Client: The target is a mannose-6-phosphate isomerase type II C-terminal domain-containing protein from Veillonella: MIELKTSSVKINEIVERPWGYYRVLEWQKNYVLKHIVISINSKISLQLHLLRNELWYVYSGTGLVTLDDLKFIICPDNIILIPRNHIHRLENISNTPLQILELQEGDYIDENDIIRIDDAYGRV

The starting nanobody is: EVQLVESGGGLVQPGGSLRLSCAASGRLFSRLDVAWYRQAPGKGRELVAGIVNRNILVYADSVKGRFTISRDNAKNTLYLQMNSLRPEDTAVYYCAASKLSVIIAALLDENGYDYWGQGTLVTVSS

Co-folded model of the target and the binder:
Amino acid sequence: MIELKTSSVKINEIVERPWGYYRVLEWQKNYVLKHIVISINSKISLQLHLLRNELWYVYSGTGLVTLDDLKFIICPDNIILIPRNHIHRLENISNTPLQILELQEGDYIDENDIIRIDDAYGRV
Amino acid sequence: EVQLVESGGGLVQPGGSLRLSCAASGRLFSRLDVAWYRQAPGKGRELVAGIVNRNILVYADSVKGRFTISRDNAKNTLYLQMNSLRPEDTAVYYCAASKLSVIIAALLDENGYDYWGQGTLVTVSS
């Protein structure tokens, strides 16, 4: 067995989402590199991950980050760490697509490692 | 090593303004995560505002809209413009700095900063 990638993910294949799209640029046992594009007026749901850290490099656009109780703006050349077990959301607040490179890192990377808190306005 | 010296504190009436300054030596502020903290009598030290990850601005909720953090790289000086001051803003204000970090949450904890000034007292009272 040589291939360690999941059967649902192909390198460079565009995966459409309601907020935009992403593609996997590299997948290894302990890390995944993604290119994420968030459309204008769109945001990734409020969520957390149990098994992975995420490092975000902002390539273009301007984003509003929620990280636990913190909110702050990120722009090109910012590099921030989203630690596992921390609630986060990324919202595009610019008038162009928000593009990031996301490096996921952990002992085991699983596409299903996501807990969505989409009703974040009501606090669950 | 970095040495930080605050100035600009004093006595001011409620509704007034002050501008705090922090002069740095040893390293350029443009290459550090920098913040203002304050400590009121009998309380712990709390974050007021920061410039982290080179240009990410962070403010405590209690000061948003009233305080503005900025820095002048040519003068290697960090500023805190404090407007609409209230009695609860009375505290010793500290300038803090550390090496750049990608872990934003760690820079909201005072333990994330390596270098500290001696503080400047701001008293807001009639």
């Amino acid at each position: 067995m040589i291939e360690l990638k999941t059967s649902s993910v192909k390198i460079n294949e565009i995966v459409e989402r309601p907020w935009g799209y992403y593609r996997v640029l590299e997948w290894q046992k302990n890390y995944v590199l993604k290119h994420i594009v968030i459309s204008i007026n769109s945001k990734i749901s409020l969520q957390l991950h149990l098994l992975r850290n995420e490092l975000w490099y902002v390539y273009s656009g301007t984003g509003l980050v929620t990280l636990d109780d913190l909110k702050f703006i990120i722009c090109p050349d910012n590099i921030i760490l989203i630690p596992r077990n921390h609630i986060h959301r990324l919202e595009n607040i610019s008038n162009t697509p928000l593009q990031i490179l996301e490096l996921q890192e952990g002992d085991y990377i699983d596409e299903n490692d996501i807990i969505r808190i989409d009703d974040a306005y009501g606090r669950v | 090593e970095v040495q930080l010296v605050e100035s600009g504190g004093g006595l001011v009436q409620p509704g007034g303004s002050l501008r705090l300054s922090c002069a740095a030596s040893g390293r350029l502020f443009s290459r550090l995560d920098v913040a203002w903290y304050r400590q009121a009598p009998g309380k712990g030290r709390e974050l007021v505002a920061g410039i982290v990850n080179r240009n990410i601005l962070v403010y405590a909720d209690s000061v948003k809209g009233r305080f503005t953090i900025s820095r002048d790289n040519a003068k290697n000086t960090l500023y805190l413009q404090m407007n609409s001051l209230r009695p609860e803003d009375t505290a010793v204000y500290y300038c803090a700095a550390s090496k750049l970090s990608v872990i934003i949450a760690a820079l909201l904890d005072e333990n994330g900063y390596d270098y500290w000034g001696q503080g400047t007292l701001v008293t807001v009272s009639s």

Where is the site?

Consultant: It lies mostly on target strands, where hydrophobic L67, L70, F72, I74 and L81 sit alongside polar D77 and N78. Loops add D68, D69, P76, P83 and H86. Numbering is sequential along each chain, not by an antibody scheme. All structures and outcomes here are computed, with no experimental test. The starting nanobody has no reliable pose.

Client: What happens with I to H at position 56, in CDR2, plus V to Y at position 102, in CDR3?

Consultant: The pair is predicted to bind more weakly than the start, which remains the working design. Both mutations replace aliphatic side chains with more polar rings, but without a reliable pose, contacts cannot explain the result.

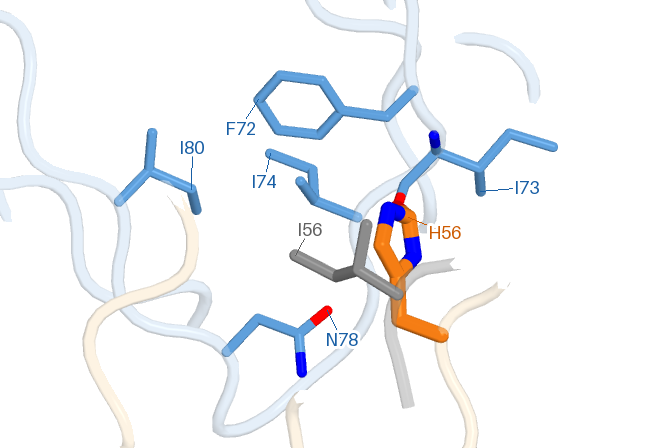
I to H at position 56, with the old side chain gray, the new one orange, and target residues including F72, I74 and N78 blue. Only one of the repeated predictions is pictured each time, with dashes for its possible hydrogen bonds; the text follows the consensus of the predictions, so the two can differ.

Client: And V to K at position 102 alone?

Consultant: It scores below the start. A small hydrophobic side chain becomes long and positive, but the binder's placement stays uncertain, and so does the cause.

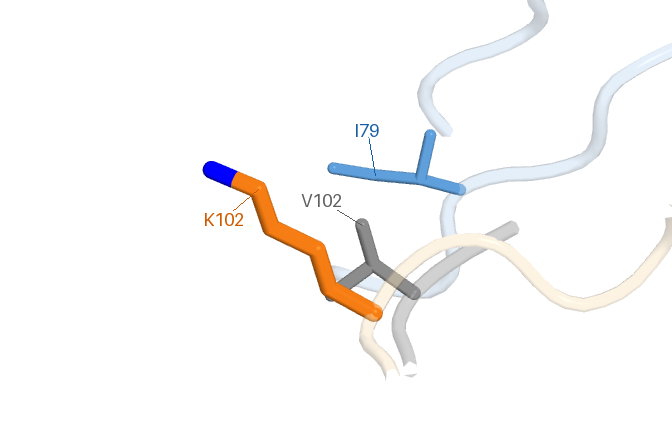
V to K at position 102, with target I79.

Client: What about N to F at position 53, in CDR2, with L to W at position 108, in CDR3?

Consultant: Predicted affinity decreases. The added aromatic surface yields no settled pose, and neither mutation can be singled out.

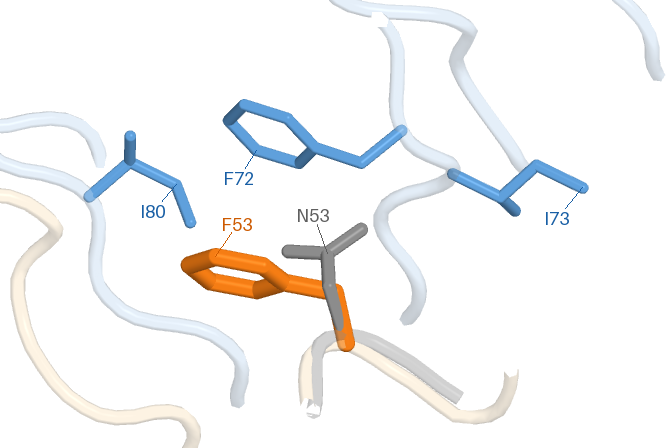
N to F at position 53, with target F72, I73 and I80.

Client: How does V to W at position 102 fare?

Consultant: It is a poorer predicted binder than the start, again with no dependable contacts. Neither a large ring nor a positive charge improves on valine here.

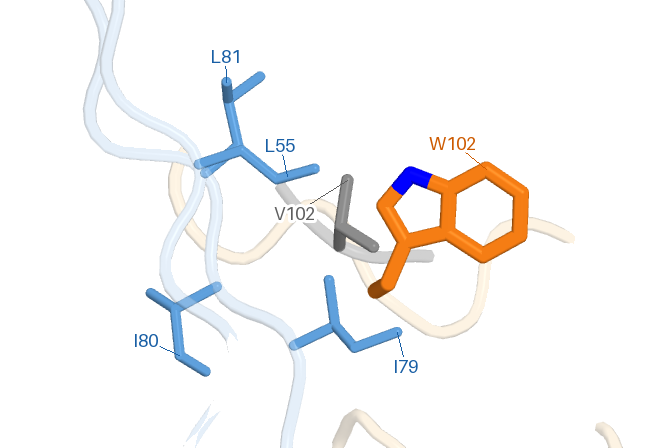
V to W at position 102, with target L55, I79, I80 and L81.

Client: And N to G at position 53 with Y to F at position 113, in CDR3?

Consultant: This step scores below the start. It removes an amide side chain and a hydroxyl, but the pose is too uncertain to say which loss matters.

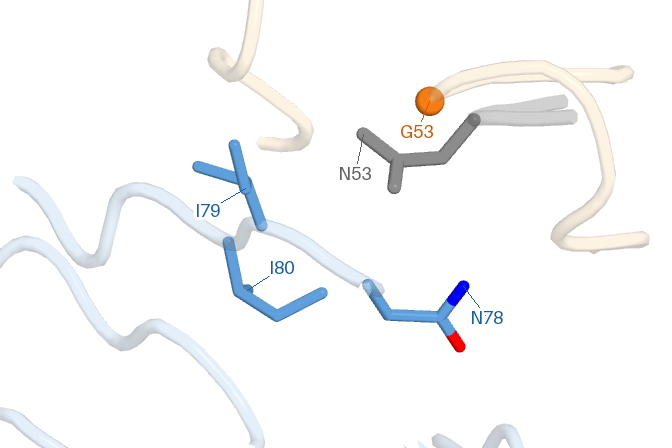
N to G at position 53, with target N78, I79 and I80.

Client: What does L to K at position 108 do?

Consultant: It is predicted to bind more tightly and becomes the working design. There is now a credible pose, in which binder K108 forms a salt bridge with target D69. Lysine can pair with that acidic loop as leucine cannot, which may help orient the binder.

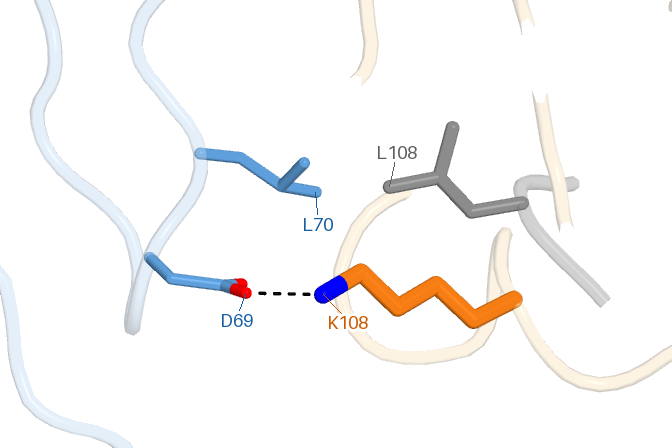
L to K at position 108, with target D69 and L70.

Client: On that background, what about I to Y at position 56 with A to F at position 105, in CDR3?

Consultant: Predicted affinity decreases sharply, and the pose becomes unreliable. In the working design, binder I56 rests against target F72 and N78, and binder A105 against target P83. Aromatic rings may crowd these spots, though either mutation could be responsible.

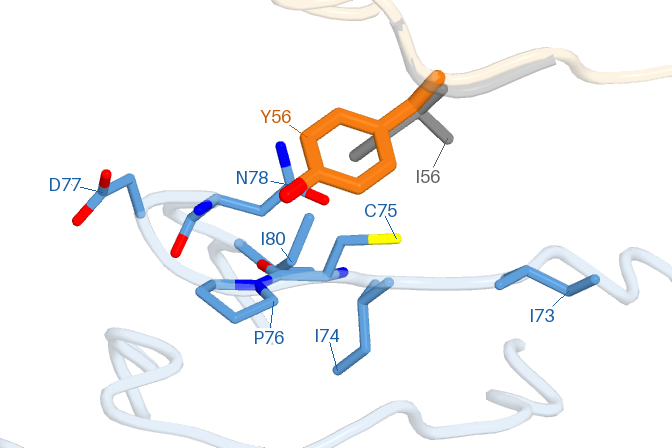
I to Y at position 56, with target residues including I74, P76 and N78.

Client: And just I to L at position 56?

Consultant: It is a much poorer predicted binder. The packing against target F72 and N78 gives way to an uncertain pose. Leucine matches isoleucine in size but branches further from the backbone, so shape seems to matter beyond hydrophobicity.

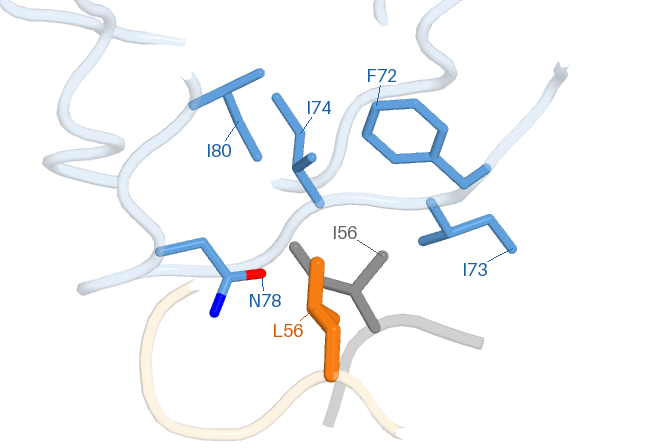
I to L at position 56, with target residues including F72, I74 and N78.

Client: What about Y to L at position 59, in CDR2?

Consultant: Predicted affinity is about unchanged, and Y59 stays. Neither side chain touches the target consistently. A hydrogen bond from binder N53 to target N78 disappears, at no evident cost.

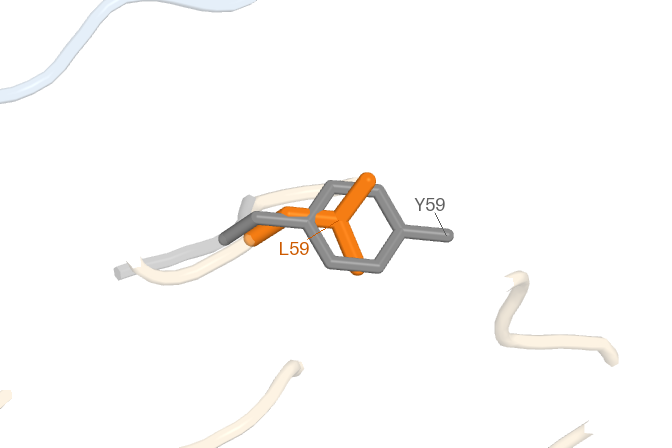
Y to L at position 59, with no target residue near enough to draw.

Client: How about A to R at position 105?

Consultant: It is predicted to destabilize the complex greatly. Alanine's methyl group fits against target P83, whereas the arginine variant has no trustworthy placement. A long, charged side chain probably suits this close, nonpolar contact badly.

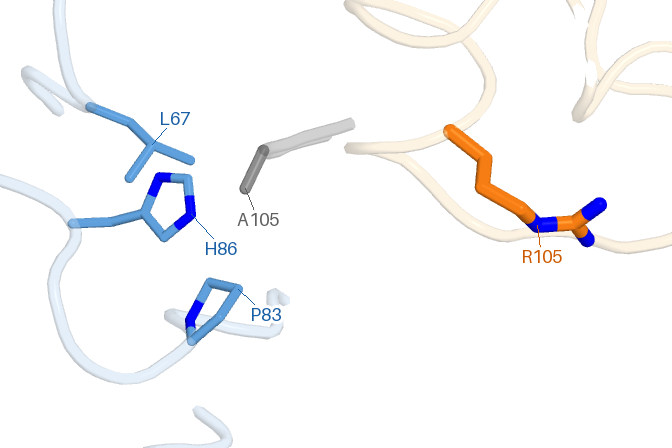
A to R at position 105, with target L67, P83 and H86.

Client: And N to G at position 53, this time alone?

Consultant: It scores far below the working design. Binder N53 hydrogen-bonds to target N78 and the backbone of target I79; with glycine, no clear pose remains. Losing the amide likely removes a polar anchor, and glycine may also loosen CDR2.

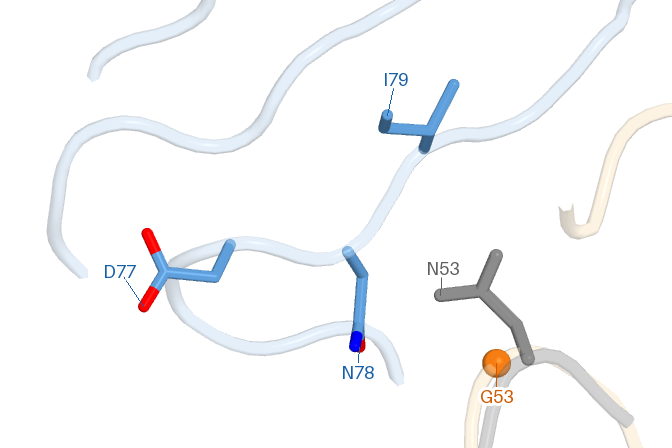
N to G at position 53, with target D77, N78 and I79.

Client: Next door, what does R to D at position 54 do?

Consultant: The variant is predicted to bind far more weakly. Binder R54 only grazes target P76, D77 and N78, yet aspartate leaves the pose unresolved. Repulsion from target D77 is a plausible cause.

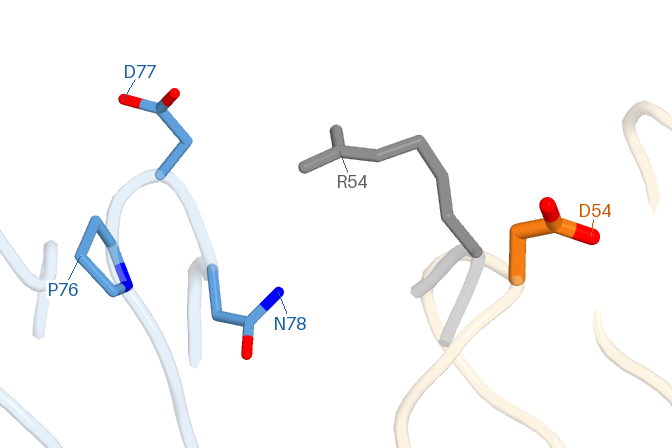
R to D at position 54, with target P76, D77 and N78.

Client: What about S to P at position 101, in CDR3?

Consultant: Predicted affinity increases greatly, and P101 joins K108 in the working design. Contacts do not explain this, since neither serine nor proline steadily engages the target. Proline restricts the backbone, so it may hold CDR3 in a shape suited to binding.

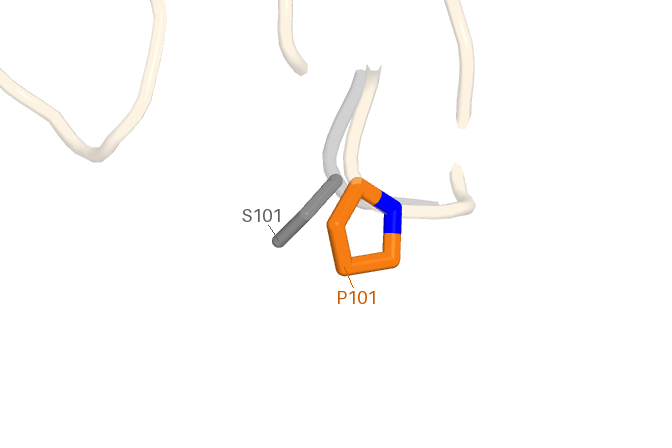
S to P at position 101, with no target residue near enough to draw.

Client: And L to K at position 100 with A to Y at position 106, both in CDR3?

Consultant: Together they are predicted to stabilize the complex, and both are carried forward. Binder Y106 lies against target P83 and H86, where alanine has no lasting contact, and binder I56 now also reaches target I74. Position 100 makes no steady contact either way. Aromatic rings stack well on proline and histidine, which could explain the gain, but this step does not separate the mutations.

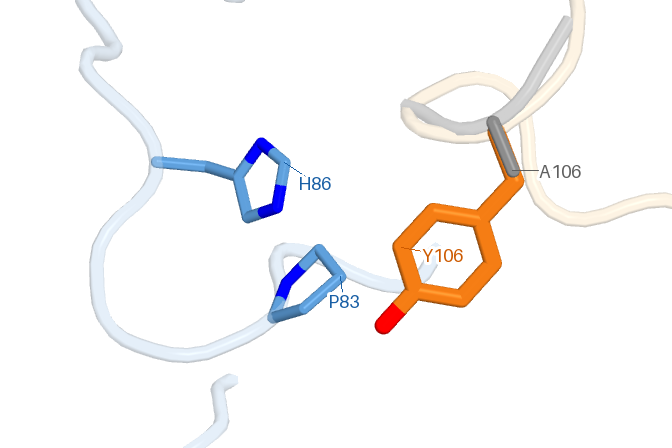
A to Y at position 106, with target P83 and H86.

Client: What happens with R to K at position 54?

Consultant: It scores about level with the working design, so R54 stays. Lysine keeps the charge but loses the glancing contact with target P76, D77 and N78. Elsewhere, binder K108 gains packing against target D69, without a net benefit.

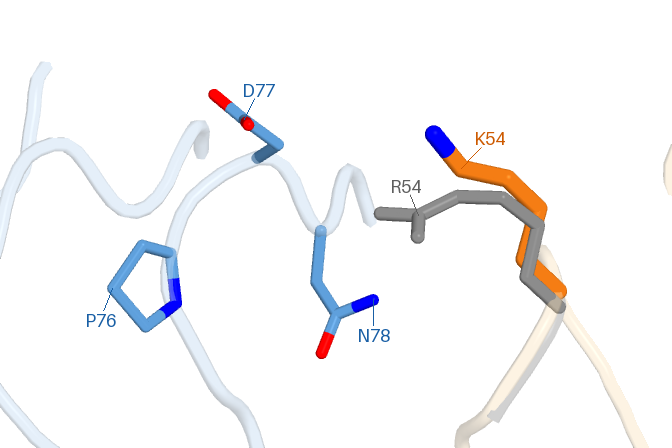
R to K at position 54, with target P76, D77 and N78.

Client: And R to H at position 54?

Consultant: Predicted affinity hardly moves, and R54 is retained. Histidine also lacks arginine's light contacts and is mostly neutral. Taken with lysine and aspartate, this suggests that avoiding negative charge matters more here than supplying positive charge.

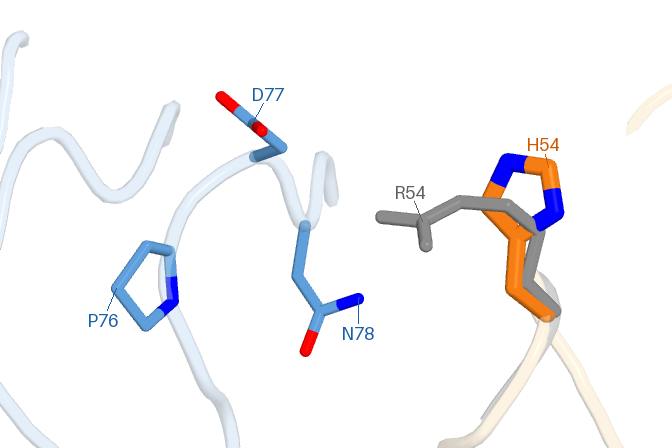
R to H at position 54, with target P76, D77 and N78.

Client: What about V to I at position 58, in CDR2, with K to L at position 108?

Consultant: The result is a far poorer predicted binder, and neither mutation is kept. Binder V58 sits against target L70 and F72, which I58 merely brushes. Binder L108 loses the salt bridge to target D69 with no steady replacement, and binder I56 slips off target I74. Given the earlier gain from lysine alone, losing it probably contributes; the share due to I58 is unknown.

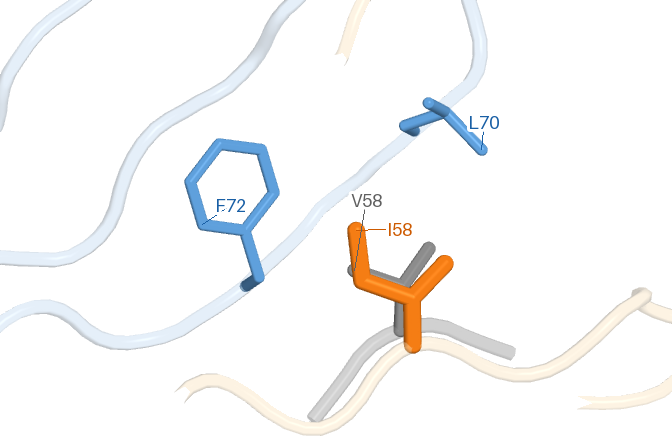
V to I at position 58, with target L70 and F72.

Client: Which design is best overall?

Consultant: The working design carrying K100, P101, Y106 and K108, which is predicted to bind far more tightly than the start and has a confidently modelled interface: EVQLVESGGGLVQPGGSLRLSCAASGRLFSRLDVAWYRQAPGKGRELVAGIVNRNILVYADSVKGRFTISRDNAKNTLYLQMNSLRPEDTAVYYCAASKKPVIIAYLKDENGYDYWGQGTLVTVSS

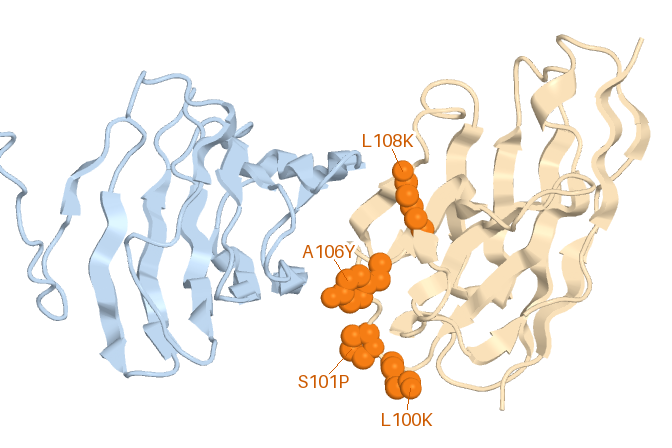
The whole final complex, with the target pale blue, the binder pale orange, and side chains that differ from the start as orange spheres.

Client: So what does this target want from a binder?

Consultant: The predictions favor well-fitted hydrophobic packing with specific polar anchors. In CDR2, binder I56 and V58 cover the patch around target F72, while the amides of binder N53 and N55 suit hydrogen bonding around target N78. In CDR3, binder I103 meets target L81, and binder I104 meets target L67 and F72, though no step probes positions 55, 103 or 104.

Against target P83 and H86, the favored arrangement is small A105 beside aromatic Y106, the latter assessed only together with K100. The predictions also favor lysine at 108 facing target D69, and proline at 101, perhaps for loop shape. They argue against glycine at 53, negative charge at 54, a long, charged side chain at 105, and even as mild a change as leucine at 56.